# Editing an antibody Fv against a RelE family toxin

The target is a type II toxin-antitoxin system RelE family toxin from *Maribellus sediminis*.

Target sequence: MGKNYKIVFRKSAEKQLLKLPKETARNILKQIQSLSANPVPSRSKKMAGFDNVFRLRFRNYRIVYRIEKDELIIEIIKIGHRQNIYK

Starting heavy (HC) and light (LC) chains, each numbered sequentially: VH: EVQLVESGGGLVQPGGSLRLSCAASGFTSKIQITHWVRQAPGKGLEWVASILEWVSLTSYADSVKGRFTISADTSKNTAYLQMNSLRAEDTAVYYCARQDSGFPGLPFLSMGGPFQYWGQGTLVTVSS VL: DIQMTQSPSSLSASVGDRVTITCRASQSIRSFLAWYQQKPGKAPKLLIYSASTLQSGVPSRFSGSRSGTDFTLTISSLQPEDFATYYCQQLLSIGSTFGQGTKVEIK

Backbone model:
Amino acid sequence: MGKNYKIVFRKSAEKQLLKLPKETARNILKQIQSLSANPVPSRSKKMAGFDNVFRLRFRNYRIVYRIEKDELIIEIIKIGHRQNIYK
Amino acid sequence: EVQLVESGGGLVQPGGSLRLSCAASGFTSKIQITHWVRQAPGKGLEWVASILEWVSLTSYADSVKGRFTISADTSKNTAYLQMNSLRAEDTAVYYCARQDSGFPGLPFLSMGGPFQYWGQGTLVTVSS
Amino acid sequence: DIQMTQSPSSLSASVGDRVTITCRASQSIRSFLAWYQQKPGKAPKLLIYSASTLQSGVPSRFSGSRSGTDFTLTISSLQPEDFATYYCQQLLSIGSTFGQGTKVEIK
């Protein structure tokens, strides 16, 4: 328990976040920040075919992220609408 | 040239209110994270509050929650600290500091620092 | 939350001395730590981030290192302008936490 992860954004995820409406971006950021203390919440699922990649759900949006336990890092890979997240 | 200028400090009685301002100029990044850090006379640095200005996402130290409110007006490049229900232990120099999200070698949107830019501070004295 | 314990609280040194200041984190923060210098009446100045990376414009006599949860700031040959108070800061979580400070005084 007790471990906190530093949240980092892949450049493409940063760009995706900046394109969202401000209220949506704010709420997604709150969800992402909570991963620091709880890296795999109930709203998150491990992605098939990957050892350390997860998908967090927020309304019609999905946040794809990677956990690096040894470095205490969570990297945000993609942010997008559920219909477009895998493109 | 990058510059941060605090204002609004002064003498106030316990229970009173003050609003501090932090005017920023010379920053080119689209994402700015502004912090307030205070230092009581002869004491160390104490983080007070932070705001990710673009989306008004805020965080507060436990010692000030419910009494202080951080806000920003991005059109004026100015952040504010509204301080209510002031106590003697709030007496300090209040610095604003900024973290540039585009700083080389650091992750984007890391609200924990480091603080690359600091103003010169504004003194708040809470005394009867 | 993450506590930063800084030592010593003060030290006396002469120009030319090697000075070592330490911070200990209450839990792992990896290399997410910064060092600041503050002179009387002035705002803090960033010296080191990511535990060992020198900020642009900082003299090479300053260095930082990490061993587990212990972090060290070293000044290899103290100069007159280095008499100041030094602070560490954890960079891992939201809501920054500073060490209590180390005052470096002239002997």

All structures and binding outcomes here are computed, and none is measured.

## Step 1: HC L57F and LC F32Q

HC L57 rests against target K30, and LC F32 against target K6 and I73. With phenylalanine and glutamine in their places, the design ranks about level, so the starting sequence remains the working design.

The pose shifts. HC F57 spreads across target L29, K30 and Q33, while LC Q32 makes no lasting contact. Gains and losses, here and elsewhere, may cancel.

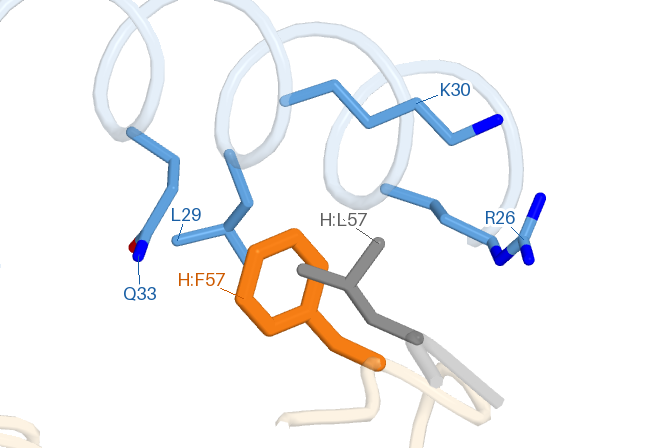
HC L57F, with the old side chain gray, the new one orange, and target R26, L29, K30 and Q33 blue. Here and below, any dashes link polar atoms that lie close in one sampled model; the discussion ignores those that don't recur across predictions.

## Step 2: HC V55T, S110Y and G113S, with LC L92F

HC V55 touches target R26. The others gather around target K6: HC S110 hydrogen-bonds to it, HC G113 grazes it and LC L92 lies against it.

The variant ranks far lower and cannot be placed reliably on the target. Three larger residues may crowd the lysine, though no single edit can be blamed.

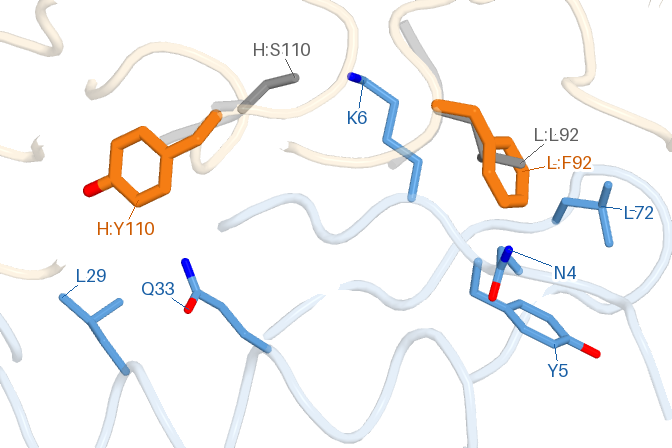
LC L92F and HC S110Y, overlaid on the earlier pose near target N4, Y5, K6 and Q33.

## Step 3: HC L109I and LC F32W

HC L109 contacts target F9, and LC F32 meets target K6 and I73. The ranking is essentially unchanged, and neither edit is kept.

HC I109 retains target F9 and adds L29, while LC W32 keeps both partners. Similar hydrophobic side chains appear to do similar work.

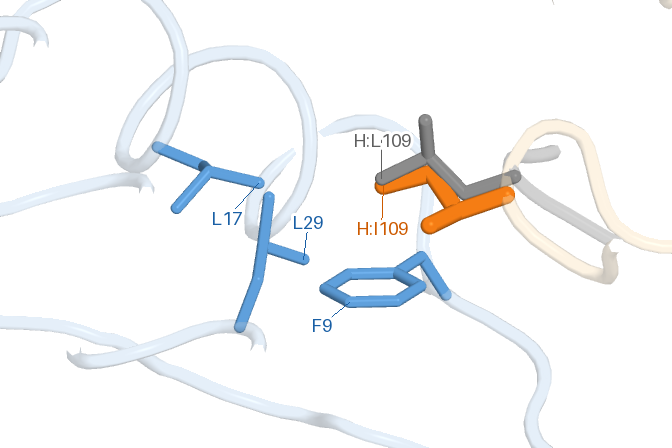
HC L109I beside target F9, L17 and L29.

## Step 4: HC W54S and F108Y

HC W54 covers the target's helical residues L17, L18 and A25, and HC F108 touches target F9 and E14. This pair is predicted to bind much more weakly and is discarded.

No dependable pose emerges. Serine probably cannot cover the nonpolar patch as tryptophan does, although its effect is not isolated.

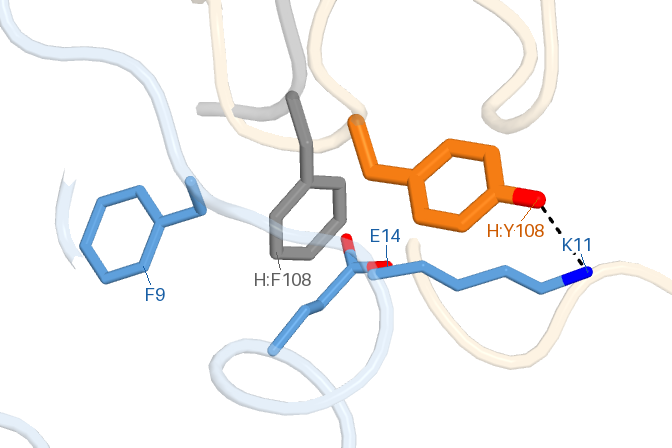
HC F108Y near target F9, K11 and E14.

## Step 5: HC V55F, L109M and M111S, with LC F32V

HC V55 meets target R26, HC L109 meets target F9, and HC M111 brushes target Q33. LC F32 lies on target K6 and I73.

The combination ranks lower and is dropped. Its placement is uncertain, so contacts cannot explain the loss.

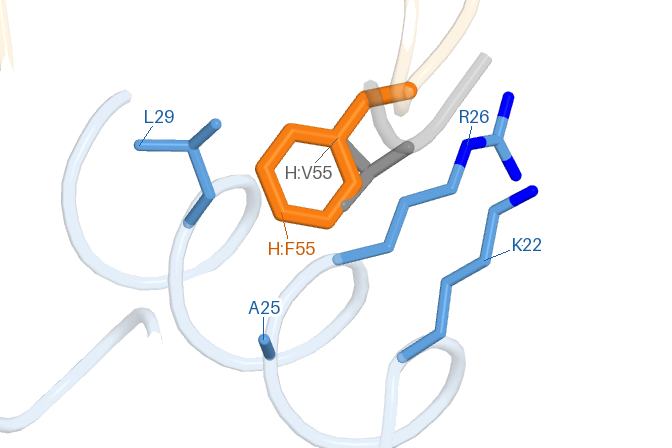
HC V55F beside target K22, A25, R26 and L29.

## Step 6: HC L109I and LC F32L

The edits again replace HC L109, on target F9, and LC F32, on target K6 and I73. Predicted binding weakens, and the working design stands.

The pose is unresolved, but the only difference from step 3 is leucine instead of tryptophan at LC 32. A flat ring may suit the lysine's long side chain better than a branched aliphatic group does. A ring is not always required, since glutamine is tolerated in the shifted pose of step 1.

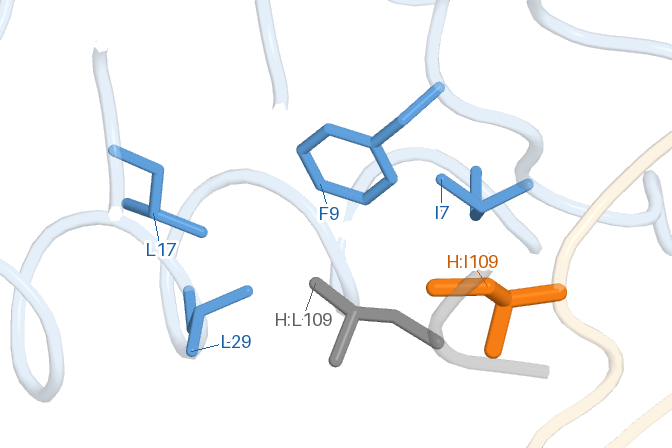
HC L109I, overlaid on the earlier pose near target I7, F9, L17 and L29.

## Step 7: HC L109W and LC L91I

HC L109 sits against target F9, and the backbone of LC L91 hydrogen-bonds to target K6. The variant ranks lower and is set aside.

No clear binding mode is found. Tryptophan may be too bulky here, or the β-branched isoleucine may disturb the backbone bond.

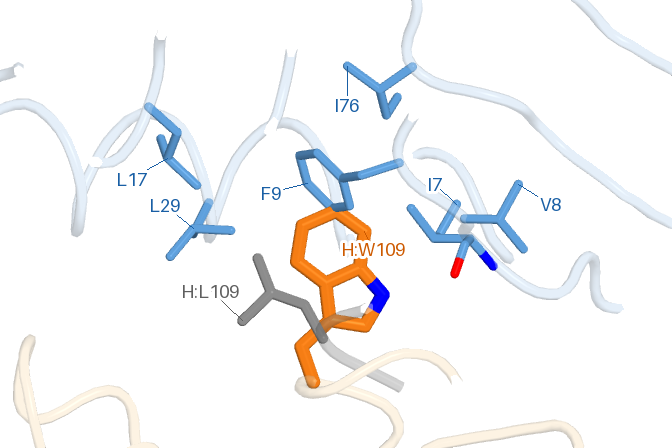
HC L109W, overlaid on the earlier pose among target I7, F9, L17 and L29.

## Step 8: HC V55T and F108Y, with LC S28K and R30Y

HC V55 touches target R26, HC F108 touches target F9 and E14, and LC S28 skims target L72. LC R30 lies along target E71 and L72, forming a salt bridge to E71 and a hydrogen bond to the D70 backbone.

The design ranks far lower, lacks a trustworthy pose and is rejected. Losing the arginine's polar bonds at this acidic patch is one possible cause.

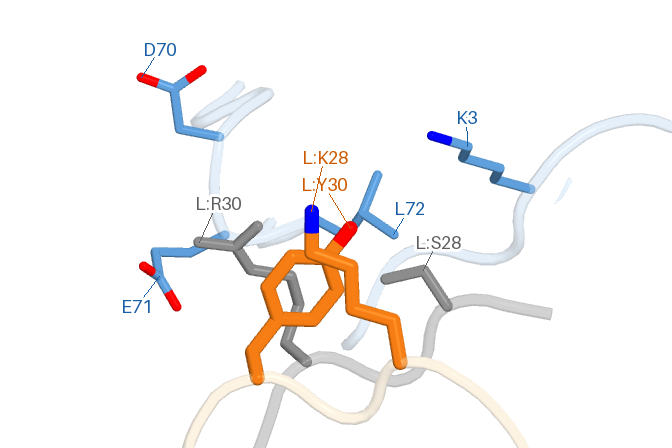
LC R30Y and S28K near target K3, D70, E71 and L72.

## Step 9: HC W54I and V55D

HC W54 lies over target L17, L18 and A25, with HC V55 against target R26. Much weaker binding is predicted, so neither edit survives.

The model settles on no pose. Aspartate could in principle pair with the arginine, but as in step 4, removing the broad indole plausibly costs substantial hydrophobic packing.

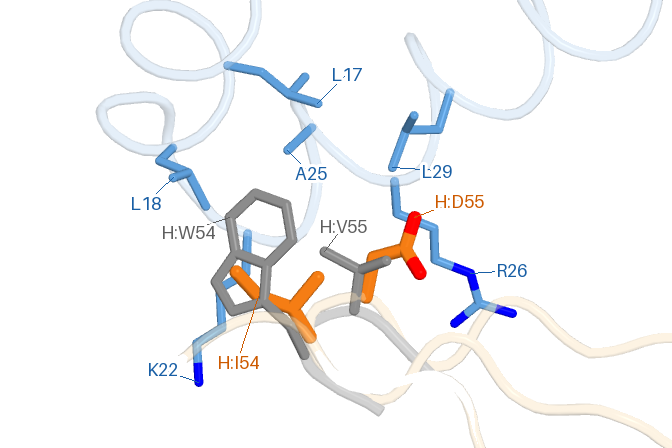
HC W54I and V55D, overlaid on the earlier pose near target L17, L18, A25 and R26.

## Step 10: HC L106W and P107F

In CDR-H3, HC L106 has no stable partner, while HC P107 touches target K6 and V8. The pair ranks higher and becomes the working design.

HC W106 also makes no lasting contact, and HC F107 keeps only target V8. The contacts do not explain the gain, though replacing proline may let the loop settle differently.

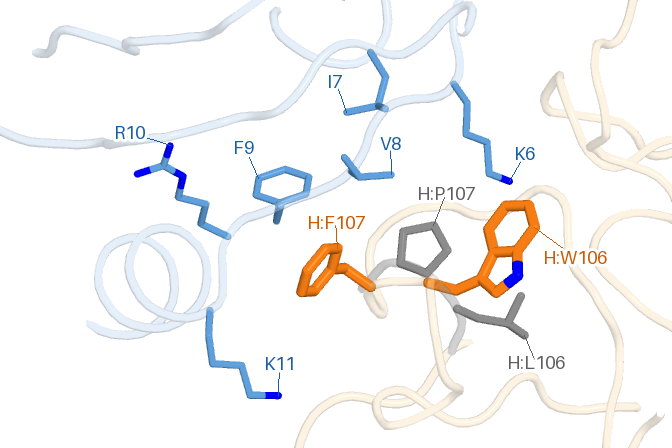
HC P107F and L106W alongside target K6 through K11.

## Step 11: HC S29H and F103L

Neither HC S29 in CDR-H1 nor HC F103 in CDR-H3 touches the target consistently. The variant is predicted to bind more tightly, and both edits carry forward.

The new residues also lack steady contacts, so any benefit is presumably indirect, perhaps through loop shape.

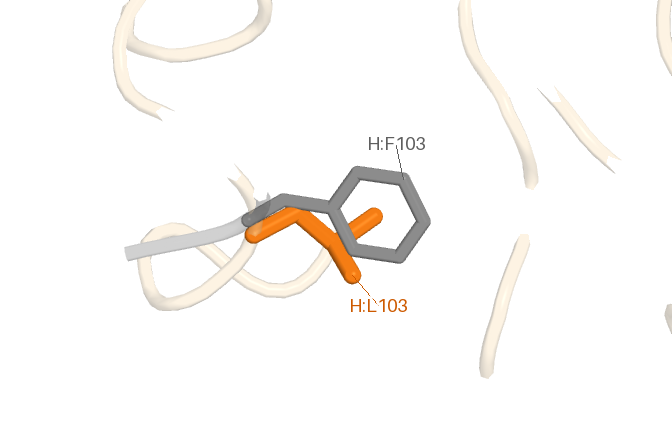
HC F103L, with no target residue near enough to draw.

## Step 12: HC F107Y and F108Y, with LC F32S and S93T

HC F107 now has no stable partner, and HC F108 touches target E14. LC F32 meets target K6 and I73, while LC S93 grazes target N4. Together the edits rank lower and are not kept.

HC Y107 reaches target F9, HC Y108 hydrogen-bonds to target K6, and LC T93 rests on target N4. LC S32, however, only brushes target K6 and loses I73, which may outweigh those additions.

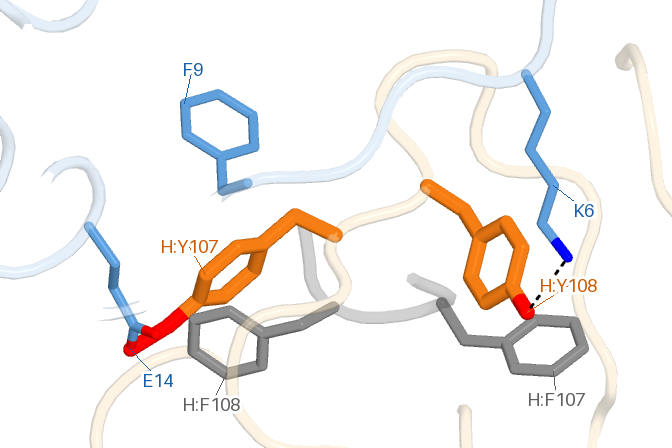
HC F108Y and F107Y near target K6, F9 and E14, with the old binder overlaid on the new pose.

## Step 13: HC L109V and LC F32L

HC L109 still contacts target F9, and LC F32 target K6 and I73. With both made smaller, the variant is predicted to bind more weakly and is dropped.

HC V109 touches target I7 and F9, but LC L32 loses target I73. Despite some gains elsewhere, HC F108 leaves target E14 and LC R30 loses its salt bridge to target E71. Taken with step 6, this suggests that leucine fits LC 32 poorly.

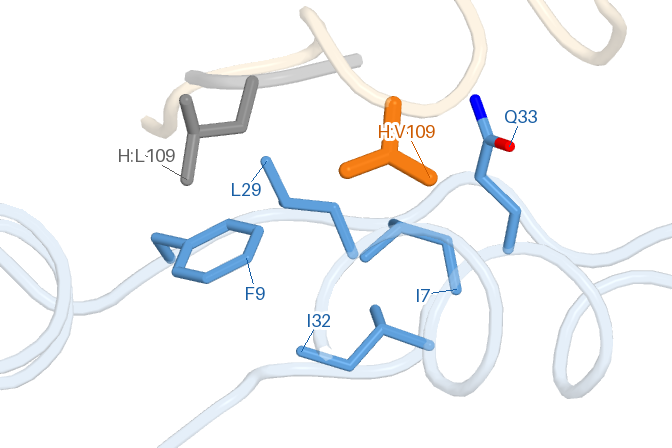
HC L109V near target I7, F9 and L29, with the old binder overlaid on the new pose.

## Step 14: LC R30S and L92I

LC R30 spans target D70, E71 and L72, with its backbone-directed hydrogen bond and its salt bridge. LC L92 contacts target N4, Y5, K6 and L72. This variant ranks higher and takes over as the working design.

LC S30 gives up the salt bridge but hydrogen-bonds to the target E71 backbone, and LC I92 keeps the same partners. LC Q27 gains a hydrogen bond to target N4, and HC V55 reaches target K22. The pair may let the Fv seat more closely.

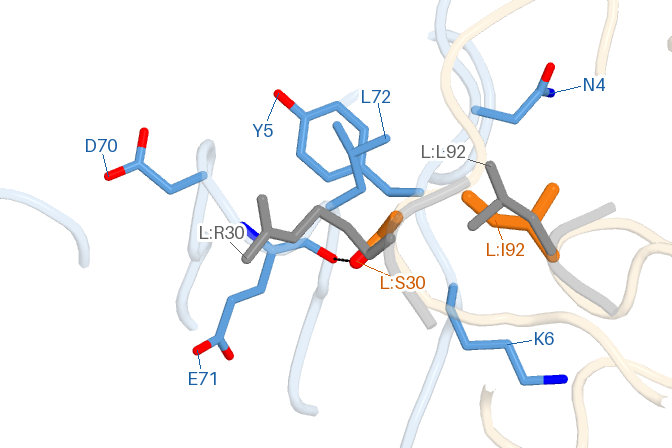
LC L92I and R30S near target N4, Y5, K6, D70, E71 and L72.

## Step 15: HC F108Y and M111F, with LC S28M and S31R

HC F108 and LC S31 have no persistent contacts at this stage. HC M111 skims target Q33, and LC S28 skims target L72. Tighter binding is predicted, and all four edits are kept.

HC Y108 meets target K11 and E14. HC F111 nestles against target I7, F9 and Q33, its backbone hydrogen-bonding to K6. LC R31 forms a salt bridge with target E71, while LC M28 stays peripheral. HC L109 gains a backbone-to-backbone hydrogen bond with target F9, though HC S110 loses its bond to target K6. Fuller packing and restored charge pairing probably help, but no edit is isolated.

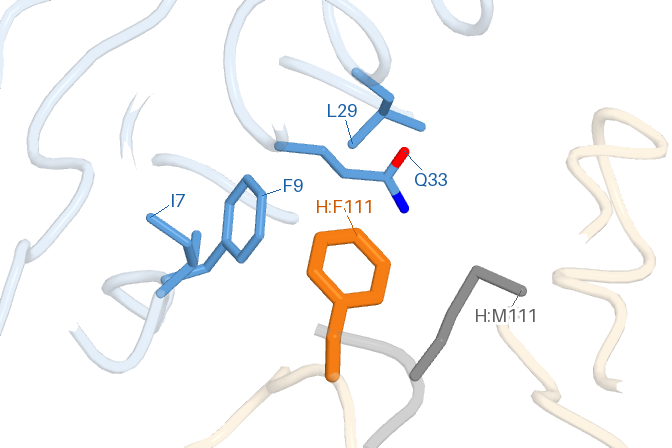
HC M111F among target I7, F9, L29 and Q33.

## The final design

The best design is that of step 15, which ranks far higher than the start. It carries HC S29H, F103L, L106W, P107F, F108Y and M111F, with LC S28M, R30S, S31R and L92I.

Final sequence: VH: EVQLVESGGGLVQPGGSLRLSCAASGFTHKIQITHWVRQAPGKGLEWVASILEWVSLTSYADSVKGRFTISADTSKNTAYLQMNSLRAEDTAVYYCARQDSGLPGWFYLSFGGPFQYWGQGTLVTVSS VL: DIQMTQSPSSLSASVGDRVTITCRASQMISRFLAWYQQKPGKAPKLLIYSASTLQSGVPSRFSGSRSGTDFTLTISSLQPEDFATYYCQQLISIGSTFGQGTKVEIK

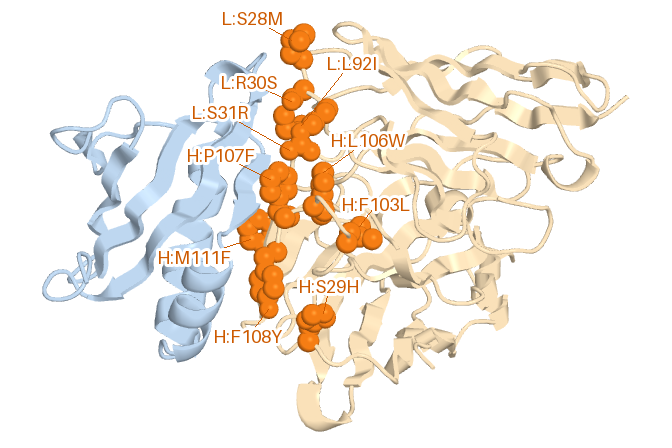
The final complex, with the target pale blue, the binder pale orange and changed side chains as orange spheres.

## What this target wants

On the target's helices, the predictions favor hydrophobic cover: tryptophan at HC 54 over target L17, L18 and A25, supported by HC V55 and L57. Along the target strand from K6 to F9, they favor aromatics at HC 107 and 111, a leucine-sized residue at HC 109, and backbone hydrogen bonds. HC Y108 occurs in both lower- and higher-ranking variants, so its own value is unsettled.

In the light chain, they favor a ring at LC 32 against target K6 and I73, and an aliphatic residue at LC 92. Target E71 is well served by a small polar residue at LC 30 with arginine at LC 31.

The predictions argue against shrinking HC W54, putting leucine, valine or serine at LC 32, and enlarging HC 110, HC 113 and LC 92 together, although each warning comes from combined edits.